# Mutations at the interface between an antibody Fv and a DUF1871 protein

The target is a DUF1871 domain-containing protein from Bacillales.

Target sequence: MNTAEMNTQLVLLLKKWDPFKVGPNHYDTEIADVIQATHSTEDSKHLAGAIQHIYEFSFEEFIPFIHCEVIAEKLLHIKNQASCSL

Starting Fv, with its heavy (H:) and light (L:) chains each numbered sequentially: VH: EVQLQQSGAELARPGASVKLSCKASGYSLTDGSMQWVKQRPGQGLEWIGAIRPKKGLTRYIQNFKGKATLTADKSSSTAYMQLSSLASEDSAVYYCARLVKIGNGFAIAYWGQGTSVTVSS VL: DIVMTQSPASLSMAIGEKVTIRCITSTDINGRLNWYQQKPGEPPKLLISEASILQPGVPSRFSSSGYGTDFVFTIENMLSEDVADYYCLQNVTTPRTFGGGTKLEIK

Co-folded model of the target and the binder:
């Protein structure tokens, strides 16, 4: 899986996540920032913290860390599948 | 310094609409959300909703869906609330207020002076 | 919606007495609670954020504590200038919700 295909799968996953119940089209900026963070770390807890920070400050509402951790693990799973060729 | 200047008192007949304004200074409207709060005479505070101009996003408590409409004009640094189909229960003071980050959380810290709306029967 | 149950609804206290106001939440709000004072004809004023952080310029006789769903606001040594209405507010999520308020009067 090349980088473009990986980023498409990351976007598809994040577009399904609507933690504030505002509809899927309100997160484009946050999704871009989370993809950048996903490329920068291998640690699910660090990525979960980044997701939490990005979304909470954009929307001025709180997300439980465990919900961000679930998303972080799914993102890193996709990233690890992309790097697993040979 | 952050200041919120609200429009003057409104007298309206039942069934009419009014549009209240809240002019912000000392910060950009795009730096966060503007809250709107209702207080009937001798009653408590009731959160109506919020607008986040940067995202074009509005939130309302269920009781005010269809009653209140929140808008903002970035060029004039002014937020608006329109109240439609006015009835006697809409007679109240209406506040605009700014939510800010304090520590690791948020608080509504800056309030306008309030606008009185009176619906005559 | 998170329900905020504030008690008592009214309270008469003598100068120098301790004032205690409670706010009970319908779910754990992780300390995301603010306290406001409102005097007649004025907008509310933020006194305490995040359940315990005293705002600049607020006298130290005001305090708050709590955890989970149970929060307490205290005025040590009530003064005449403390006559006001008091409200709790949760800042976890929208809709943001206020407690019903407490009217504080001098006995």
């Amino acid at each position: 899986m090349n980088t473009a295909e990986m980023n498409t799968q990351l976007v598809l996953l994040l577009k399904k996540w609507d933690p504030f119940k505002v509809g899927p089209n309100h997160y484009d900026t946050e999704i871009a920032d989370v993809i950048q963070a996903t490329h920068s770390t291998e640690d699910s807890k660090h990525l979960a913290g980044a997701i939490q920070h990005i979304y909470e400050f954009s929307f001025e509402e709180f997300i439980p860390f465990i919900h961000c951790e679930v998303i972080a693990e799914k993102l890193l799973h996709i990233k690890n599948q992309a790097s697993c060729s040979l | 310094e952050v200041q919120l200047q609200q429009s003057g008192a409104e007298l309206a007949r039942p069934g009419a609409s009014v549009k209240l304004s809240c002019k912000a200074s000392g910060y950009s409207l795009t730096d966060g959300s503007m809250q709107w709060v209702k207080q009937r005479p001798g009653q408590g505070l009731e959160w109506i909703g919020a607008i986040r101009p940067k995202k074009g996003l509005t939130r309302y408590i269920q009781n005010f869906k269809g009653k209140a409409t929140l808008t903002a004009d970035k060029s004039s640094s002014t937020a608006y609330m329109q109240l439609s189909s006015l009835a006697s229960e809409d007679s109240a003071v209406y506040y605009c207020a700014r939510l800010v980050k304090i520590g690791n959380g948020f608080a509504i810290a800056y309030w306008g002076q309030g606008t009185s709306v009176t619906v005559s029967s | 919606d998170i329900v905020m149950t504030q008690s008592p609804a009214s309270l008469s206290m003598a100068i120098g007495e301790k004032v205690t106001i409670r706010c009970i939440t319908s779910t754990d709000i992780n300390g995301r609670l603010n306290w406001y004072q409102q005097k007649p004809g004025e907008p509310p004023k933020l006194l305490i954020s995040e359940a315990s952080i005293l705002q600049p310029g607020v006298p130290s006789r005001f305090s708050s504590s709590g955890y989970g769903t149970d929060f307490v606001f205290t005025i040590e040594n009530m003064l005449s200038e403390d006559v006001a209405d008091y409200y709790c507010l949760q800042n976890v999520t929208t809709p943001r919700t206020f407690g019903g308020g407490t009217k504080l009067e001098i006995k």

All structures and effects come from comparing computed models of the interface, and none is measured.

## Around the target's F62 and E60

If R to N at position L:32 is introduced, the prediction is no real change in binding. This CDR-L1 residue lies against the target's F62 (unprefixed residues are always the target's). Asparagine keeps that contact, and L:V92 now also rests on the ring, so arginine's length and charge seem dispensable here. The starting design remains the parent.

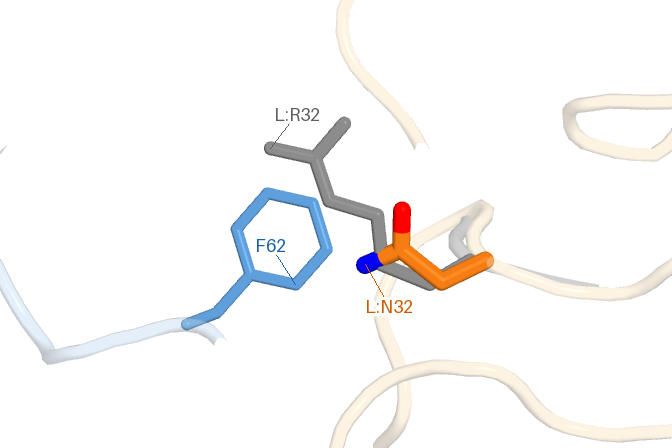
R to N at L:32 beside F62, with the old side chain gray, the new one orange and target residues blue, as in all close-ups. In every panel, a dashed line is a polar contact in that particular model; only those that persist from model to model count as bonds in the text.

The computed verdict on S to K at position H:33 is greatly reduced binding. In the parent, this CDR-H1 serine hydrogen-bonds to E60 through both its backbone and its hydroxyl, whereas the mutant cannot be placed reliably on the target. Lysine might seem a natural partner for glutamate, but it is probably too long for a site where serine already reaches. Serine stays.

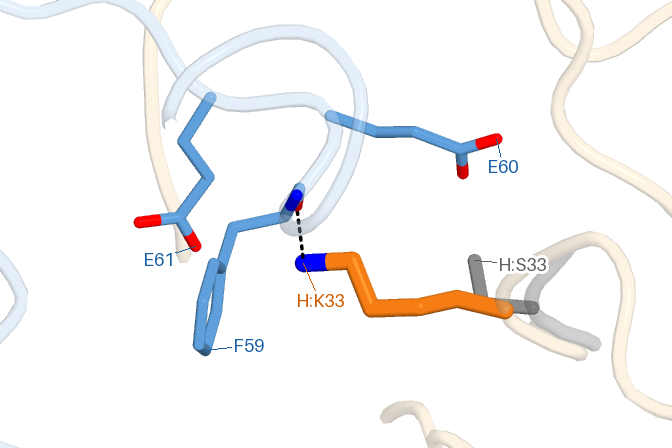
S to K at H:33, with F59, E60 and E61.

With R to W at position H:52, R to Q at H:59, R to F at L:32 and R to E at L:96, predicted binding weakens sharply. Besides the contact of L:R32 with F62, these arginines supply hydrogen bonds from H:52 to the S58 backbone, from H:59 to the F20 backbone and from L:96 to the E60 backbone. H:R59 also packs on F20 and forms a salt bridge with E61. The mutant has no dependable binding pose and is discarded. Stripping positive charge and adding a glutamate opposite an acidic loop is a plausible cause, although no single mutation can be blamed.

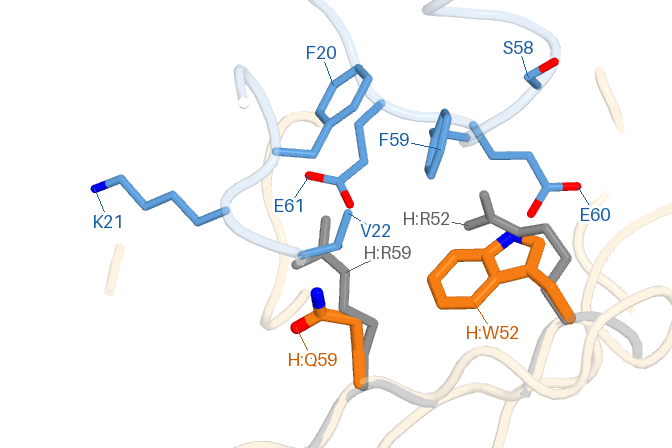
R to W at H:52 and R to Q at H:59, overlaid on the parent's pose, with F20, V22 and S58 to E61.

Carrying N to I at position H:104, the binder is expected to track the parent closely. Both side chains only graze F62 from CDR-H3. A more hydrophobic residue presumably gains little when it has so little target surface to cover, and the mutation is not kept.

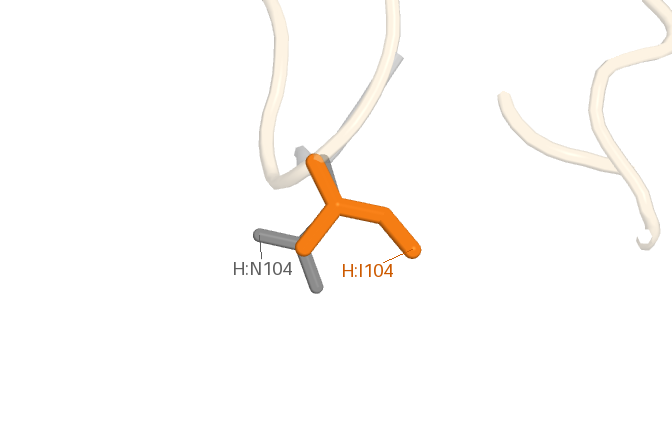
N to I at H:104, with no target residue near enough to be drawn.

## CDR-L3 and CDR-H2 on the S58 to F62 segment

The mutant with T to Y at position L:94 outperforms the parent in predicted binding. Threonine in this CDR-L3 position engages only E61, by packing and by side-chain and backbone hydrogen bonds. Tyrosine keeps the backbone bond, packs on both E60 and E61, and directs its own hydrogen bond to E60. Nearby, L:V92 gains packing on F62, while H:R59 loses its bond to the F20 backbone. A ring that covers the glutamates' carbon chains and ends in a polar group appears well suited to this loop. This mutant becomes the parent.

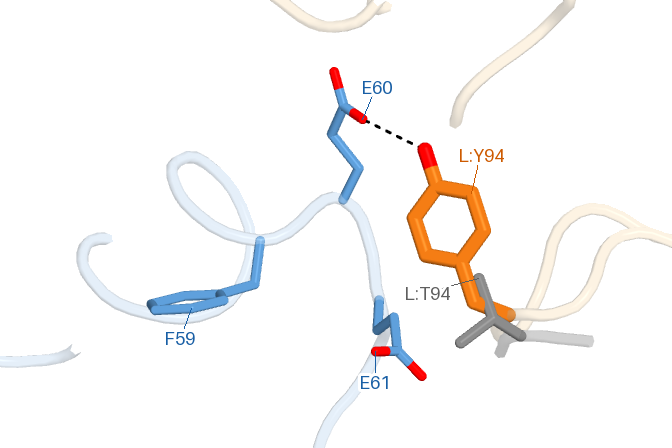
T to Y at L:94, with F59, E60 and E61.

After R to V at position H:52, L to T at H:57, R to Y at L:32 and N to I at L:91, the modelled interface is much less stable. Valine gives up the bond to the S58 backbone and hardly reaches the target. Where H:L57 covers V22, H26 and F59, threonine only brushes H26. The light-chain contacts change little, with L:32 still on F62 and L:91 still at its margin. The shortened CDR-H2 side chains are therefore the likelier cause, though they are not tested alone. The parent is unchanged.

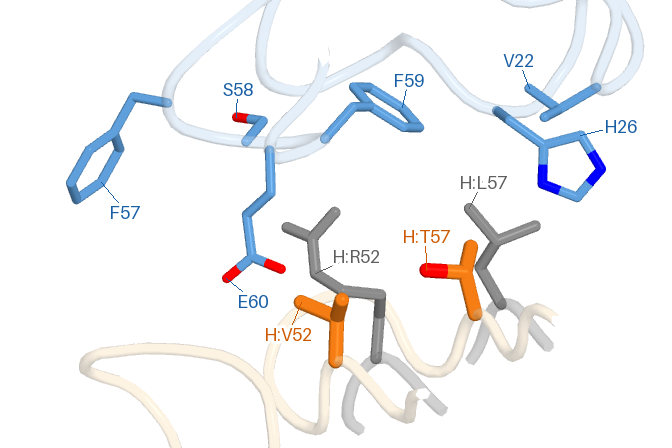
R to V at H:52 and L to T at H:57, with V22, H26 and F57 to E60.

If R to Y at position H:52 and K to Y at H:55 are introduced together, the prediction is severe impairment. H:Y52 trades the bond to the S58 backbone for one to the F59 backbone and packs on F59. The parent's H:K55 forms a salt bridge with E30, bonds to the H26 backbone and lies on F59. Its replacement hydrogen-bonds to E30 and S58 and packs on S58 and F59. These new contacts may not make up for the lost charge pair and H26 bond, but the two mutations cannot be separated. Neither is retained.

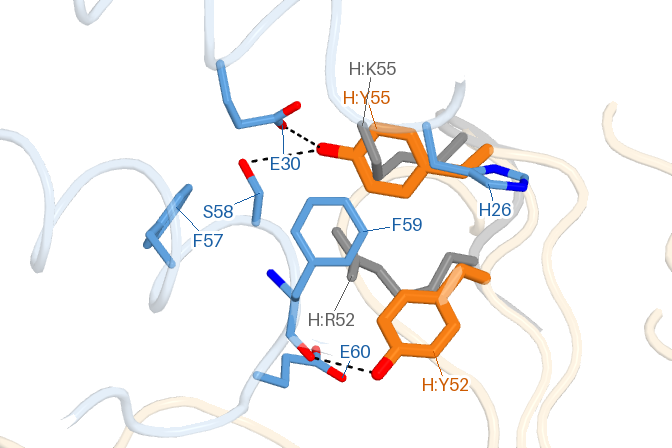
K to Y at H:55 and R to Y at H:52, with H26, E30 and F57 to E60.

## The residues surrounding E60

The verdict on Y to L at position L:94 is reduced binding in the model. Leucine packs on E61 but has neither tyrosine's hydrogen bonds nor its contact with E60. The backbone bond from H:S33 to E60 and the bond from L:T93 to E61 also disappear, while H:R52 gains a salt bridge with E60 and H:R59 gains packing on V22. Hydrophobic bulk alone seems insufficient here, so tyrosine stays.

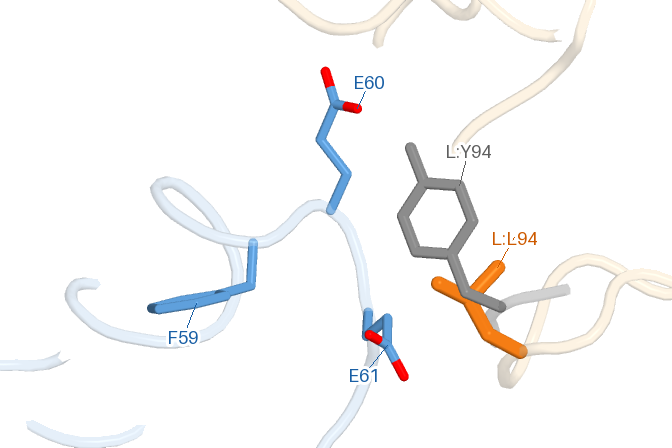
Y to L at L:94, with F59, E60 and E61.

With L to N at position H:99, predicted binding holds steady. Leucine packs on E60 from CDR-H3, and asparagine does the same while adding a hydrogen bond. However, H:S33 loses its backbone bond to that glutamate, so the gain may simply be offset. H:F106 also moves from F62 to E56, and L:N30 picks up contact with F62. The parent keeps leucine.

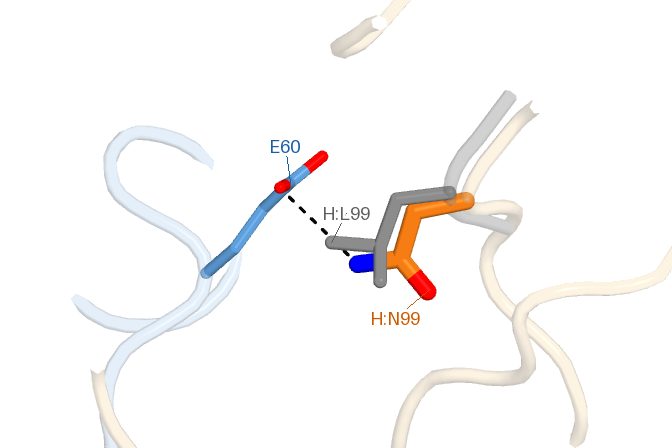
L to N at H:99, beside E60.

When it carries R to H at position L:96, the binder is expected to underperform the parent. Arginine reaches from CDR-L3 to the E60 backbone, whereas histidine makes no lasting contact, and L:Y94 stops packing on E60. The site probably needs a long hydrogen-bond donor, and positive charge may also help beside the glutamates. Arginine is retained.

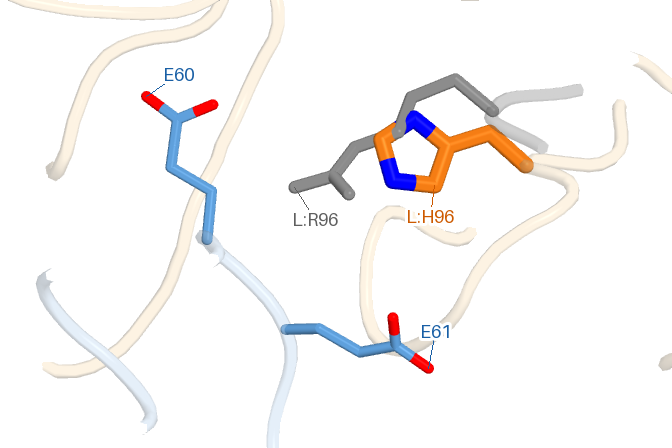
R to H at L:96, with E60 and E61.

## The heavy-chain loops and their light-chain neighbours

A mutant combining K to S at position H:55, L to F at H:57, G to R at H:105 and V to L at L:92 falls below the parent in predicted binding. Serine loses all of lysine's contacts with H26, E30 and F59. H:F57 still covers V22, H26 and F59, and L:L92 keeps its packing and backbone bond with F62. H:R105 finds no stable partner where glycine grazed F62, and H:F106 leaves that ring. Losing the lysine is the most evident explanation, though an unproven one, and the set is dropped.

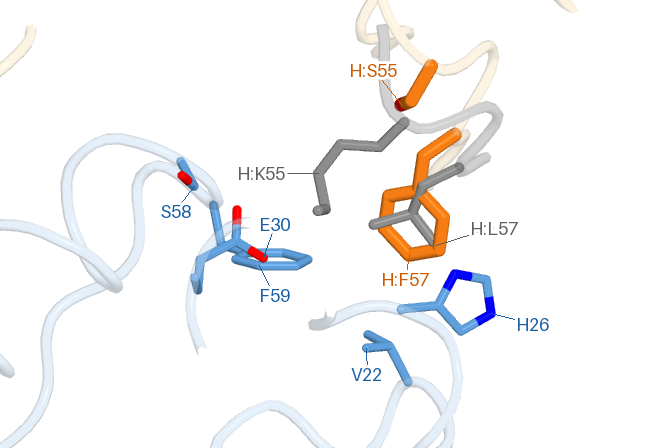
L to F at H:57 and K to S at H:55, with V22, H26, E30, S58 and F59.

The modelled interface after L to S at position H:99 is about as stable as before. Serine scarcely contacts E60, but H:R52 gains a salt bridge to it. H:F106 shifts from F62 to F57, and L:N30 meets F62. Together with the asparagine mutant, this suggests a tolerant position whose neighbours can compensate. The parent stands.

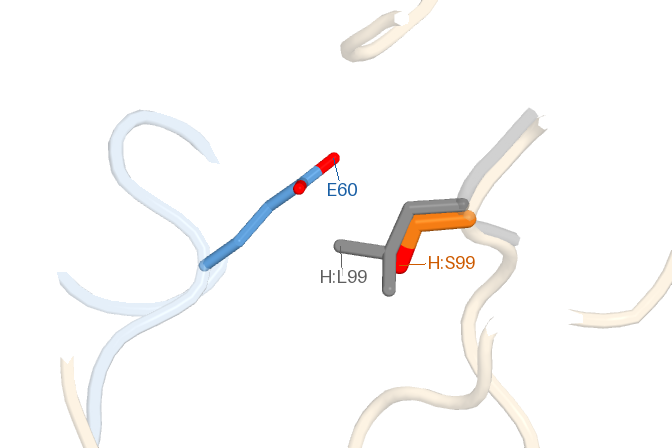
L to S at H:99, beside E60.

If R to F at position H:52 and I to M at H:108 are introduced, the prediction is improved binding. Phenylalanine exchanges the bond to the S58 backbone for packing on F59 and E60. H:R59 gains contact with V22 and L:T93 packs on E61, although L:Y94 loses its backbone bond to E61. Neither residue at H:108 has a steady target contact, so the new ring is the likelier source of the gain, but an indirect effect of methionine cannot be excluded. The earlier tyrosine at H:52 also reached F59, but it missed the packing on E60 and came without H:K55. Both mutations pass into the new parent.

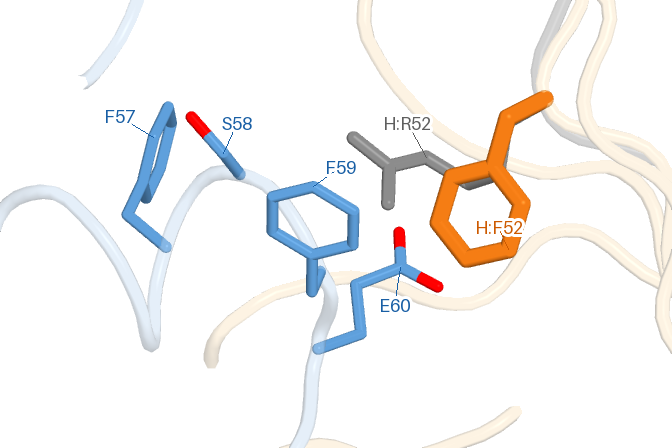
R to F at H:52, with F57, S58, F59 and E60.

The computed verdict on G to A at position H:32, Q to E at H:35, F to H at H:52 and R to W at L:96 is much weaker binding. Alanine, like glycine, only skims E60, while H:E35 loses glutamine's slight contact and may be repelled by the target's acidic loop. Histidine at H:52 keeps little of the packing on F59 and E60, and tryptophan makes no bond to the E60 backbone. H:K101 also leaves F57, L:V92 loses its backbone bond to F62, and H:R59 swaps V22 for the F20 backbone. Several losses probably add up, and none of the mutations is kept.

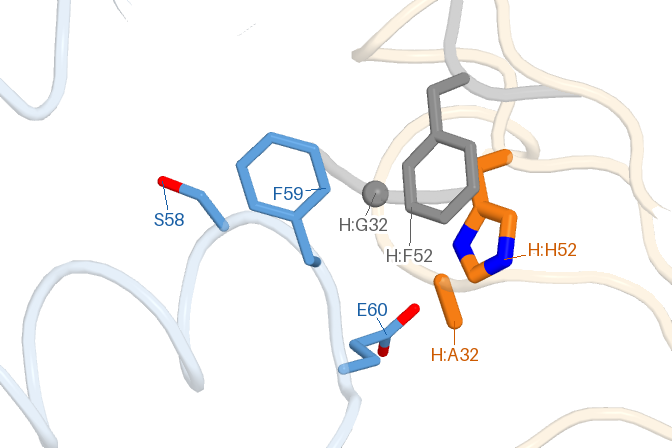
F to H at H:52 and G to A at H:32, with S58, F59 and E60.

With L to N at position H:99, N to Y at H:104, I to R at L:53 and N to S at L:91, predicted binding improves. H:N99 again packs on E60 and hydrogen-bonds to it, this time with the bonds from H:S33 intact. H:F106 moves from F62 to F57, and L:N30 gains F62. The other new residues have no persistent target contact: H:104 and L:91 lose their slight touch on F62, and L:53, in CDR-L2, had none to lose. Because H:N99 alone was neutral in an earlier parent, the contacts do not fully explain the gain. All four mutations are carried forward.

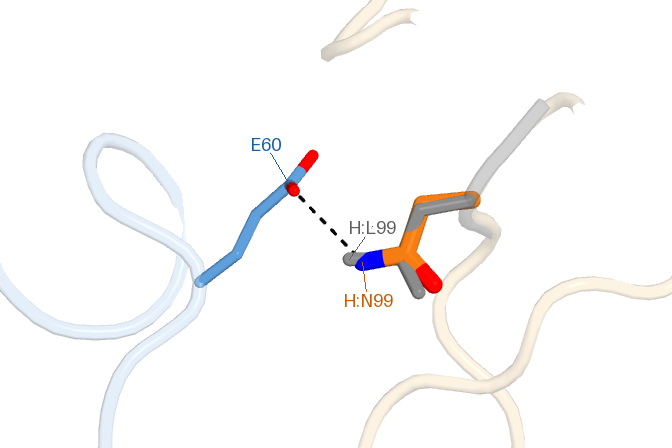
L to N at H:99, beside E60.

Given S to Y at position H:33 and K to Y at H:55, the binder is expected to fall far short of the parent. H:Y33 packs on F59 and E60 but forfeits serine's hydrogen bonds, and H:F52 shifts from E60 to S58. H:Y55 packs on H26, E30 and F59 and bonds to E30 and the T29 backbone, but it cannot form a salt bridge. Added aromatic surface seems a poor exchange for these polar interactions, and the parent is kept.

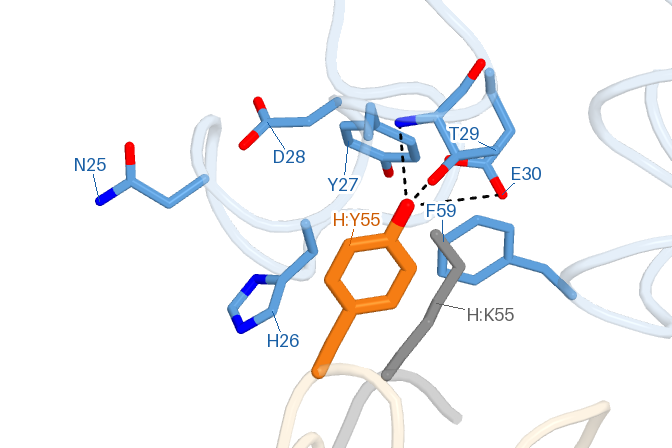
K to Y at H:55, with N25 to E30 and F59.

## What the target asks of a binder

The best design carries H:F52, H:N99, H:Y104, H:M108, L:R53, L:S91 and L:Y94. Its interface is modelled with confidence, and its predicted binding is far better than that of the starting design.

Best design: VH: EVQLQQSGAELARPGASVKLSCKASGYSLTDGSMQWVKQRPGQGLEWIGAIFPKKGLTRYIQNFKGKATLTADKSSSTAYMQLSSLASEDSAVYYCARNVKIGYGFAMAYWGQGTSVTVSS VL: DIVMTQSPASLSMAIGEKVTIRCITSTDINGRLNWYQQKPGEPPKLLISEASRLQPGVPSRFSSSGYGTDFVFTIENMLSEDVADYYCLQSVTYPRTFGGGTKLEIK

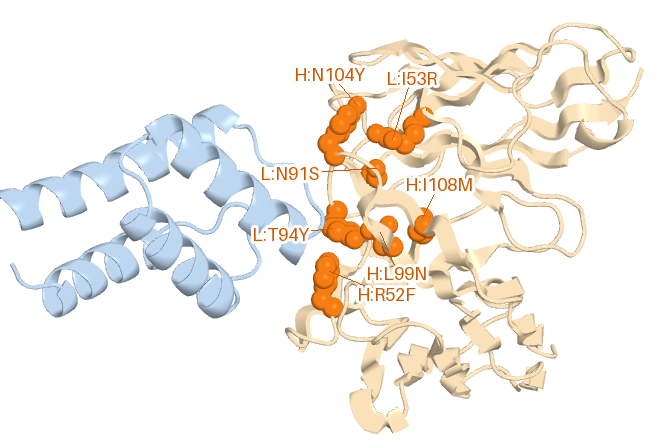
The whole final complex, with the target pale blue, the binder pale orange and the side chains that differ from the start as orange spheres.

The predictions favor a binder that surrounds the loop from E60 to F62 with well-placed hydrogen bonds. E60 is the centre, held by a small hydroxyl side chain at H:33, a long donor at L:96 and a tyrosine at L:94 that also covers E61. H:R59 and L:T93 supply polar partners for E61, while L:V92, L:N30 and L:R32 meet F62.

On the adjoining surface, the favored residues appear to be phenylalanine at H:52 over F59 and E60, lysine at H:55 opposite E30, and a sizeable hydrophobic side chain at H:57 across V22, H26 and F59. These preferences are less certain, because they come from combined mutations. H:K101 and H:F106 complete the contact with F57, and L:32, H:99 and H:104 tolerate the single substitutions tried.

The predictions argue against bulky residues at H:33, leucine at L:94 and the loss of arginine at L:96. More tentatively, they disfavor replacing H:K55 or placing acidic side chains near E60 and E61.